One valine, on an exposed strand in the C-terminal tail of the target, touches both the sheet and the helix of the binder at this site. The target is 2-iminobutanoate/2-iminopropanoate deaminase from Streptosporangium, and the binder is a 65-residue minibinder. All structures and binding effects here are computed, and none has been checked by experiment.

Target sequence: MSAPIGTDRAPSPAGHYAQAVRAGDFVYVSGQVPRTPDGGYTPADVAAETRLTLGNLAAIAEAAGGGLGDVVKVTAYLTRQEYFGEFNTAYAEYFGEHRPARTTVVAGLREVKVEVDAVLHLPVLPVLPADGSRPPGGHRCKLPDEHEP

Starting binder: GTYYFALVRFYRDDDGNLRAKISFYEYDEDEDGTFRLLKAVDVSIASRDEAVAIAREILAELRAQ

Predicted structure:
């Protein structure tokens, strides 16, 4: 079972999917693109599009309770081979010394130059209200390591 | 109805102090089922039990709104 995670600080899903889904200690983030949270897109160079895309990823990682430092796998999609250099430079700005596993490929994309999805490893301890109230976990989603008082 | 819960991430800062990042969520079972982040706090703690106590205090405040 899985738990969808969402935030207004990243673009809403444009279809039948979630911004991110937690499954146990892992969080799977849907493909992020260089759109603003309201869905707007202004074409820019690949470096600027990379920064906005990774900013959206970072916002979703924060909504999951973590940050970019918890990313263990990145898949990046670029529309042209020549974008790899500028992508790598902007990407390194966001990840710093943290080096997730990464796949980078050339692929067709709608309108944009860059798309990125990611997986986080993010173990957390769930805490419920003192009266034992809990989210419904048995029919659609389940917190990792749930502990009822 | 609307349910509240927290997720606690334990870590050590650069000085070796134990800390907890506590993220607070709401879930409305009558909506799309998405866990939505309401707020987060980052606190120094002496133990994991202290983080749980802090989380429960704030959960009580959120539910009282």
């Amino acid at each position: 079972m899985s738990a969808p995670i969402g935030t207004d600080r990243a673009p809403s899903p444009a279809g039948h999917y979630a911004q991110a889904v937690r499954a146990g200690d892992f969080v799977y983030v849907s493909g992020q693109v260089p759109r603003t949270p309201d869905g707007g897109y202004t074409p820019a160079d690949v470096a600027a599009e990379t920064r906005l895309t990774l900013g959206n990823l970072a916002a979703i990682a924060e909504a999951a309770g973590g940050g970019l430092g918890d990313v263990v796998k990145v898949t990046a999609y670029l529309t042209r081979q020549e974008y790899f250099g500028e992508f790598n430079t902007a990407y390194a700005e966001y990840f710093g010394e943290h080096r997730p596993a990464r796949t980078t490929v050339v692929a067709g994309l709608r309108e944009v130059k860059v798309e990125v999805d990611a997986v986080l490893h993010l173990p957390v301890l769930p805490v419920l209200p003192a009266d034992g109230s809990r989210p419904p976990g048995g029919h659609r989603c389940k917190l990792p390591d749930e502990h009822e008082p | 109805g609307t349910y509240y819960f927290a997720l606690v991430r334990f870590y050590r800062d650069d000085d070796g102090n134990l800390r907890a990042k506590i993220s607070f969520y709401e879930y409305d079972e009558d909506e799309d089922g998405t866990f939505r982040l309401l707020k987060a706090v980052d606190v120094s703690i002496a133990s994991r039990d202290e983080a749980v106590a802090i989380a429960r205090e704030i959960l009580a405040e959120l539910r009282a709104q």

That valine is the target's Val127. The binder's first strand pairs with it and with Leu125, while the binder's helix covers it with Val52, Ala55, Arg56 and Leu59. The binder's second strand meets a target helix end around Ala63 to Gly65, and its third runs alongside the target's N-terminal segment. Each round is compared with the parent, meaning the best design so far.

Round 1 tries S23N/R63A, and the predicted effect on binding is negative. In the binder's helix, Arg63 rests against the target's Pro129 and forms a salt bridge with Asp131, whereas alanine keeps no lasting contact. On the second strand, Ser23 only grazes the target's Gly65, and asparagine merely spreads that light touch over Glu62 to Gly65. The binder's Tyr25 also loses its hydrogen bond to the Gly65 backbone. Shortening residue 63 is a plausible cost, but either change could be responsible. The starting design remains the parent.

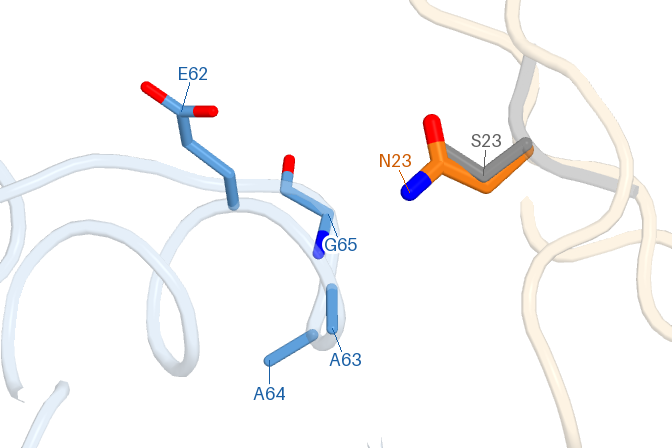
S23N beside target Glu62, Ala63, Ala64 and Gly65, with the old side chain in gray, the new one in orange and the target's residues in blue. In every panel, a dashed line is a polar contact in that particular model; the discussion ignores those that don't recur across predictions.

Round 2 is F10R/R56I, and the computed verdict is reduced binding. The binder's Phe10, on the first strand, lies against the target's Leu125, and arginine finds no stable partner there. In the helix, Ile56 keeps the target's Ala130 but gives up Val127. The binder's Arg48 picks up Leu125 and Glu148, while its Phe5 loses Leu143. Both changes uncover greasy parts of the target strand, which may explain the loss, and neither is kept.

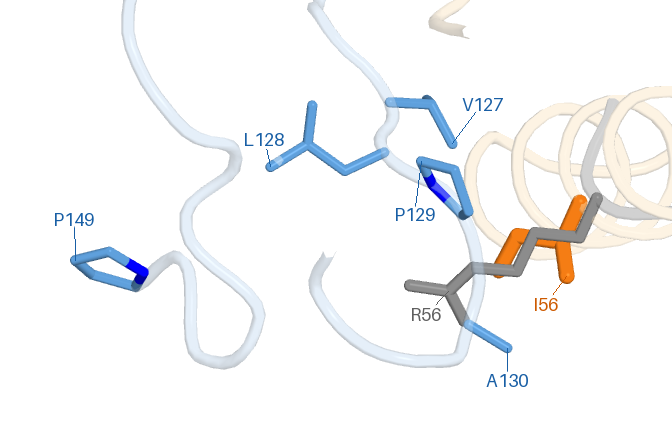
R56I near target Val127, Leu128, Pro129, Ala130 and Pro149.

Round 3 brings Y27W/E29I, and my read of the prediction is probably no real difference. The binder's Tyr27, on the second strand, covers the target's Pro135 and Pro136, while tryptophan covers only Pro135. In the following loop, Ile29 touches Pro136 just as glutamate does. New contacts appear elsewhere, including a hydrogen bond from the binder's Arg63 to the target's Ser133, with no net benefit. These prolines seem to tolerate different neighbors, unless the changes cancel out. The parent stays.

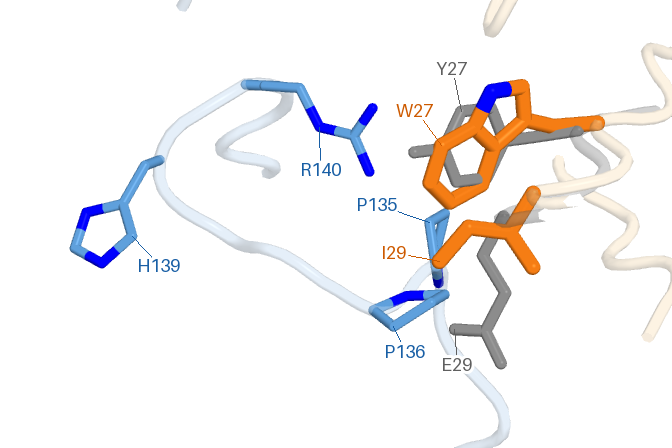
Y27W/E29I with target Pro135, Pro136, His139 and Arg140.

In round 4, under Y25F, predicted affinity for the target goes up. The binder's Tyr25 touches the target's Ala63 and hydrogen bonds to the backbone of Ala63, Ala64 and Gly65. Phenylalanine gives up that bonding and settles against Ala64, and the binder's Lys21 loses its hydrogen bond to the Gly66 backbone as well. Burying a hydroxyl means stripping water from it, so my inference is that the tyrosine's bonds don't repay that cost and a plain ring suits these alanines better. This variant becomes the parent.

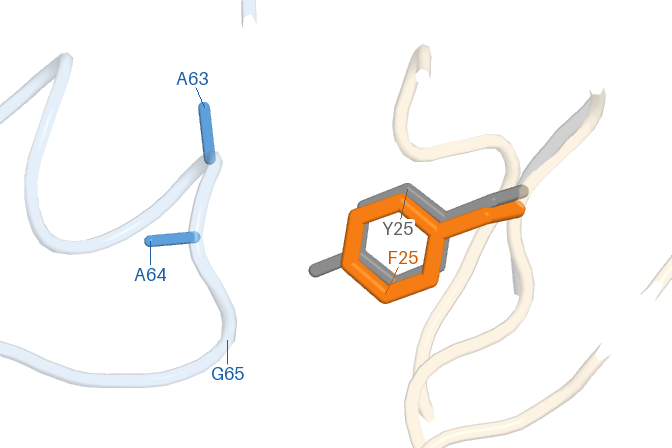
Y25F next to target Ala63, Ala64 and Gly65.

Round 5 builds R36L from the new parent, and it is predicted to be much the weaker binder. Arg36, on the binder's third strand, forms a salt bridge with the target's Asp8. Leucine has neither the charge nor the reach for that and only brushes Gly6. The binder's Tyr3 also loses touch with the target's Pro135. This polar loop of the target apparently prefers a long, basic partner, and Arg36 stays.

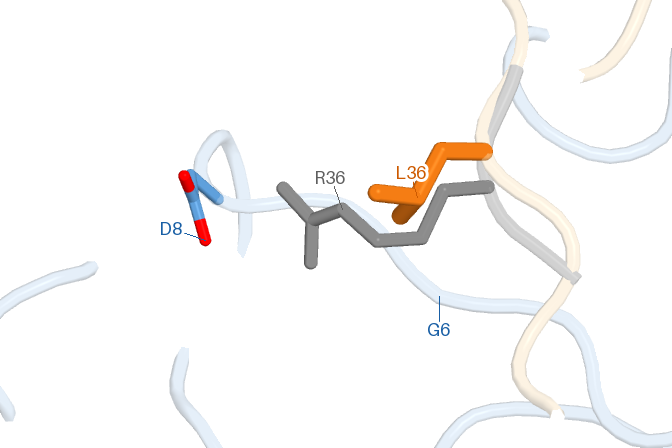
R36L alongside target Gly6 and Asp8.

Round 6 tests F35Y, and the modeled effect on binding is negative. The binder's Phe35 pairs its backbone with the target's Pro4 and Gly6, while its ring sits among Ala3, Lys142 and Leu143. Tyrosine keeps most of this, exchanging the packing against Lys142 for a hydrogen bond to that residue's backbone. As at position 25, a hydroxyl in largely nonpolar surroundings may cost more than its bond returns. The change is dropped.

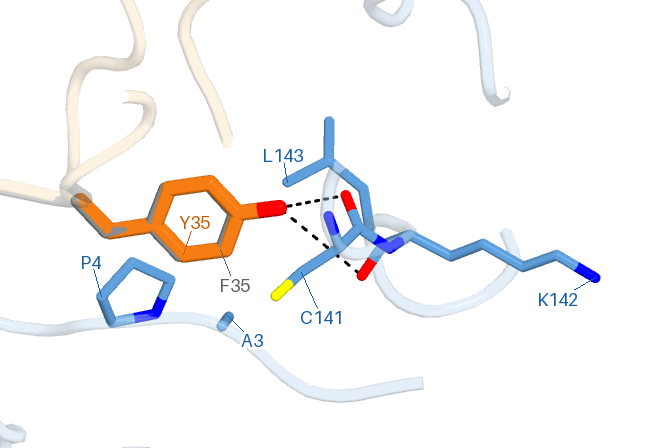
F35Y among target Ala3, Pro4, Cys141, Lys142 and Leu143.

For round 7, R9K/R63M, the predicted verdict is improved binding. On the binder's first strand, Lys9 does what arginine does, forming a salt bridge with the target's Asp70 and leaning on Leu122. In the helix, Met63 keeps the target's Pro129 but gives up the Asp131 salt bridge and a hydrogen bond to Ser133. Elsewhere, the binder's Lys21 regains its bond to Gly66, Thr34 reaches Pro4, and Arg36 comes to rest against Gly6.

I can't divide the credit between the changes. Still, the Asp131 salt bridge is evidently dispensable, so if residue 63 matters in round 1, covering Pro129 is the likelier reason. Both changes join Y25F in the new parent.

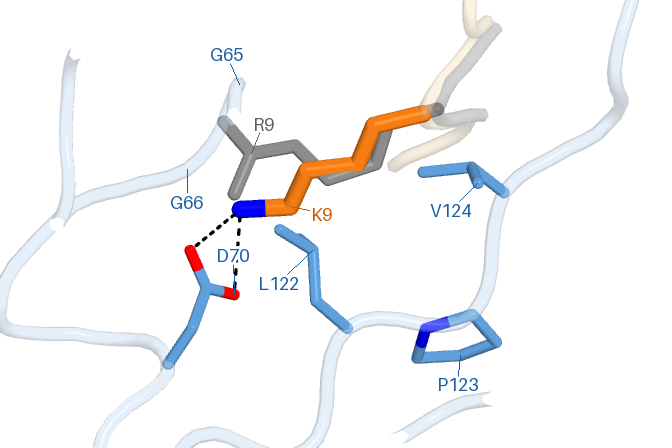
R9K with target Gly65, Gly66, Asp70, Leu122, Pro123 and Val124.

Round 8 is T2I, and my read of the model is probably a large loss in affinity. Neither threonine nor isoleucine makes lasting contact with the target from this spot at the start of the binder's first strand. The differences appear elsewhere, as the binder's Thr34 leaves the target's Pro4 and Arg36 leaves Gly6. A subtle shift in the sheet is conceivable, but the contacts don't really explain a drop this big. Thr2 stays.

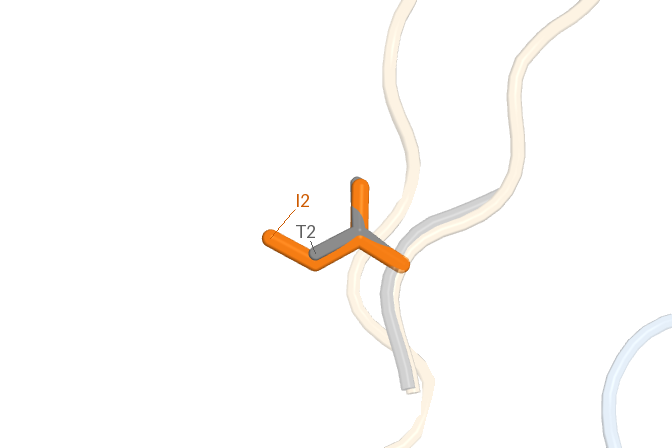
T2I, with no target residue close enough to be drawn.

In round 9, under T2I/F35Y, computed affinity goes down sharply. The binder's Ile2 again has no steady partner. Tyr35 keeps the backbone pairing and the target's Ala3 but loses Leu143, and the binder's Arg36 comes off Gly6. Each change has already scored as a predicted loss alone, and nothing suggests that one compensates for the other. The parent is unchanged.

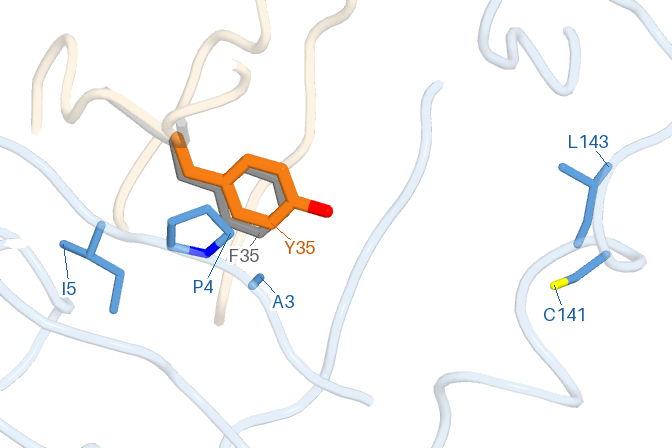
F35Y, made together with T2I, near target Ala3, Pro4, Ile5, Cys141 and Leu143.

Round 10 makes F35Y alone on the current parent, and the variant is expected to bind far more weakly. The binder's Tyr35 holds the target's Ala3 and the backbone pairing with Pro4, but loses Leu143 and the pairing with Gly6. Arg36 loses Gly6 too. With Thr2 intact, the loss belongs to the added hydroxyl, which appears to fit poorly here whether or not it finds a hydrogen bond. Phe35 stays.

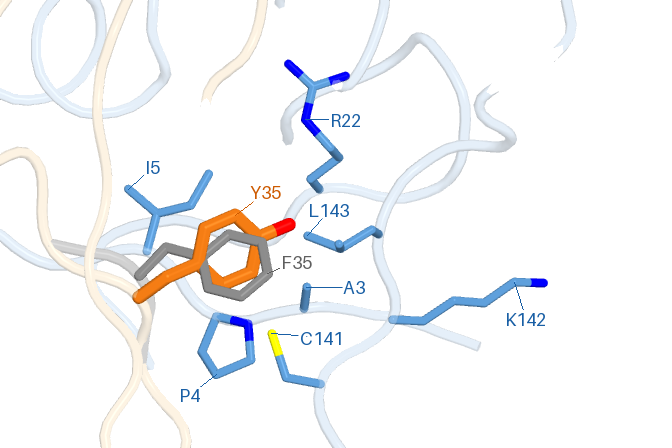
F35Y with target Ala3, Pro4, Ile5, Arg22, Cys141, Lys142 and Leu143.

Round 11 tries F25Y, and the predicted effect on binding is negative. The binder's ring moves from the target's Ala64 back to Ala63, the hydrogen bonds to the backbone of Ala63 through Gly65 return, and the binder's Arg36 slips off Gly6. This mirrors round 4, so phenylalanine is favored in both backgrounds despite its lack of side-chain hydrogen bonding. The parent keeps it.

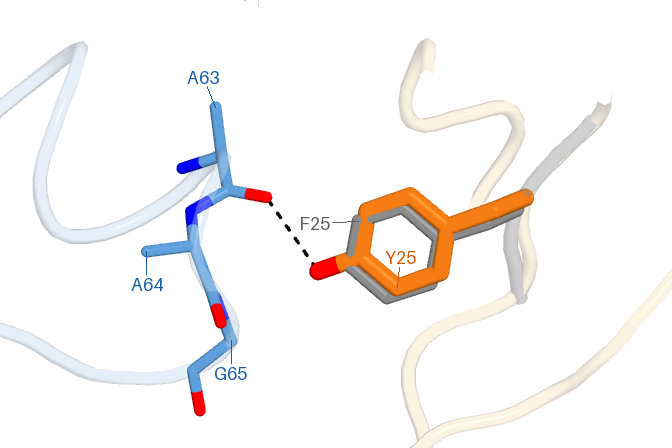
F25Y beside target Ala63, Ala64 and Gly65.

Round 12 combines F35Y/R56Q, and the modeled verdict is greatly reduced binding. The binder's Tyr35 keeps Ala3 and its backbone pairing, but trades the target's Leu143 for His139 and Cys141. In the helix, Gln56 preserves arginine's contacts with Val127 and Ala130 and adds a hydrogen bond to the Leu128 backbone. Meanwhile the binder's Tyr27, Thr34 and Arg36 lose Pro135, Pro4 and Gly6, respectively. F35Y alone could account for the drop, so all I can say of glutamine is that it offers no rescue. Neither change is carried forward.

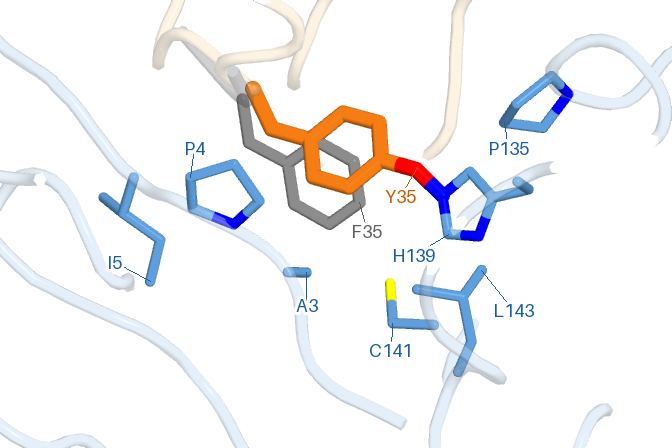
F35Y, made together with R56Q, near target Ala3, Pro4, Ile5, Pro135, His139, Cys141 and Leu143.

Round 13 is A6T/S23L, and my read of the prediction is probably a steep loss in affinity. In the parent, the binder's Ala6 pairs its backbone with the target's Val127, and Ser23 lies just within reach of Gly65. The variant can't be placed reliably on the target, so there are no new contacts to interpret. Both changes enlarge small residues, making crowding a reasonable guess, though I can't say at which position. The parent stands.

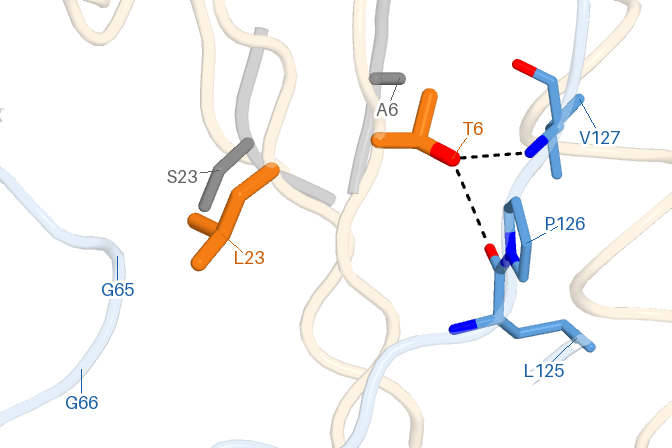
A6T/S23L with target Gly65, Gly66, Leu125, Pro126 and Val127.

In round 14, under L37W, predicted affinity goes down a long way. Leu37, on the binder's third strand, sits against the target's Ala63. Tryptophan keeps that contact, extends to the target's Arg9 and Glu62, and hydrogen bonds to the Glu62 backbone, while its own backbone pairs with Gly6. The binder's Phe25 gains Ala63, and its Arg36 loses Gly6. The interface looks richer, so I suspect the large ring fits only with some strain. Leu37 stays.

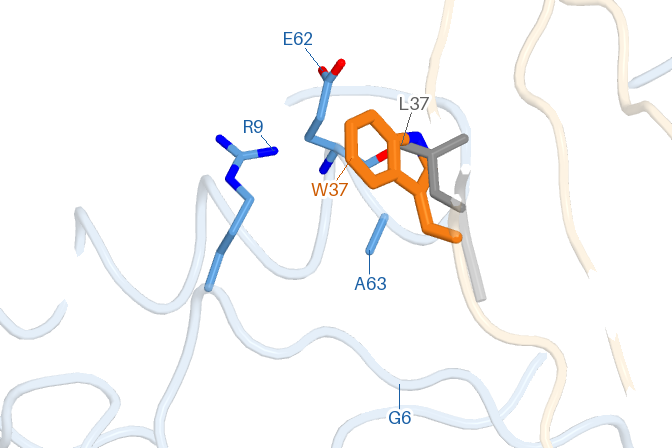
L37W among target Gly6, Arg9, Glu62 and Ala63.

Round 15 builds L37F from the same parent, and it is modeled as the weaker binder by a wide margin. Phenylalanine touches the target's Ala63 just as leucine does. The binder's Leu7 gains Pro144, and Arg36 again loses Gly6, a contact that disappears after such varied changes that it may simply be fragile. These small differences don't explain the size of the loss, but the two aromatic results together suggest that leucine's shape fits better. The change is discarded.

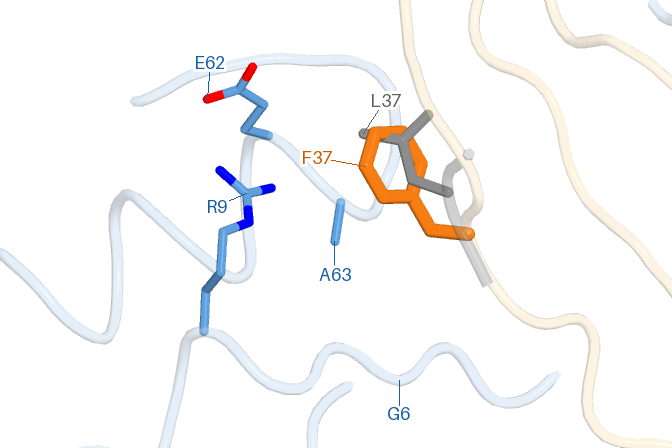
L37F among target Gly6, Arg9, Glu62 and Ala63.

Round 16 tests A6E/A55F, and the computed effect on binding is strongly negative. In the parent, the binder's Ala6 and Ala55 meet the target's Val127 from sheet and helix, respectively. The variant yields no trustworthy bound structure. A charged side chain and a bulky ring in such close quarters could block the valine or disturb the binder's own fold, but their effects can't be separated. Neither is kept.

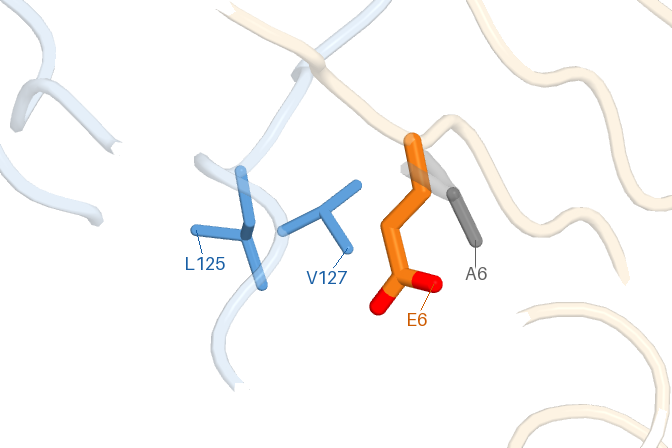
A6E, made together with A55F, near target Leu125 and Val127.

The best design overall is the round 7 variant, carrying R9K/Y25F/R63M. It is predicted to bind far better than the starting design, and its interface is modeled with confidence.

Final binder: GTYYFALVKFYRDDDGNLRAKISFFEYDEDEDGTFRLLKAVDVSIASRDEAVAIAREILAELMAQ

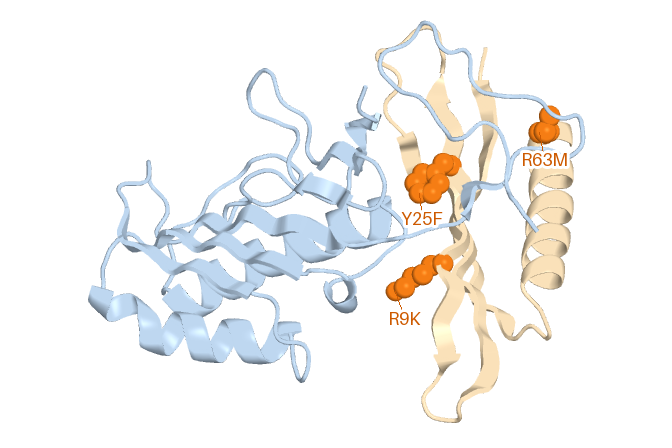
The final complex, with the target in pale blue, the binder in pale orange and the side chains that differ from the start as orange spheres.

For this target, the predictions favor a binder that pairs its backbone with Leu125 and Val127 through positions 8 and 6, and with Pro4 and Gly6 through position 35. Around the target's Leu125 to Pro129, they favor nonpolar cover from Phe10, Val52, Leu59 and Met63, helped by the long side chain of Arg56. Small residues at binder positions 6, 23 and 55 look safest, although that evidence comes only from paired changes. The binder's Tyr3 and Tyr27 cover the target's Pro135 and Pro136, where there seems to be some latitude.

The clearest predicted preferences are phenylalanine at binder position 25 against the target's Ala64, phenylalanine at 35 between Ala3 and Leu143, and leucine at 37 against Ala63. The models also favor keeping a basic residue at binder position 9 for Asp70, and arginine at 36, though its Asp8 salt bridge isn't a steady feature of the final complex. They argue against tyrosine at 25 or 35, aromatic rings at 37, leucine at 36 and isoleucine at 2. Above all, they favor a snug nonpolar fit over extra hydrogen bonds or added bulk.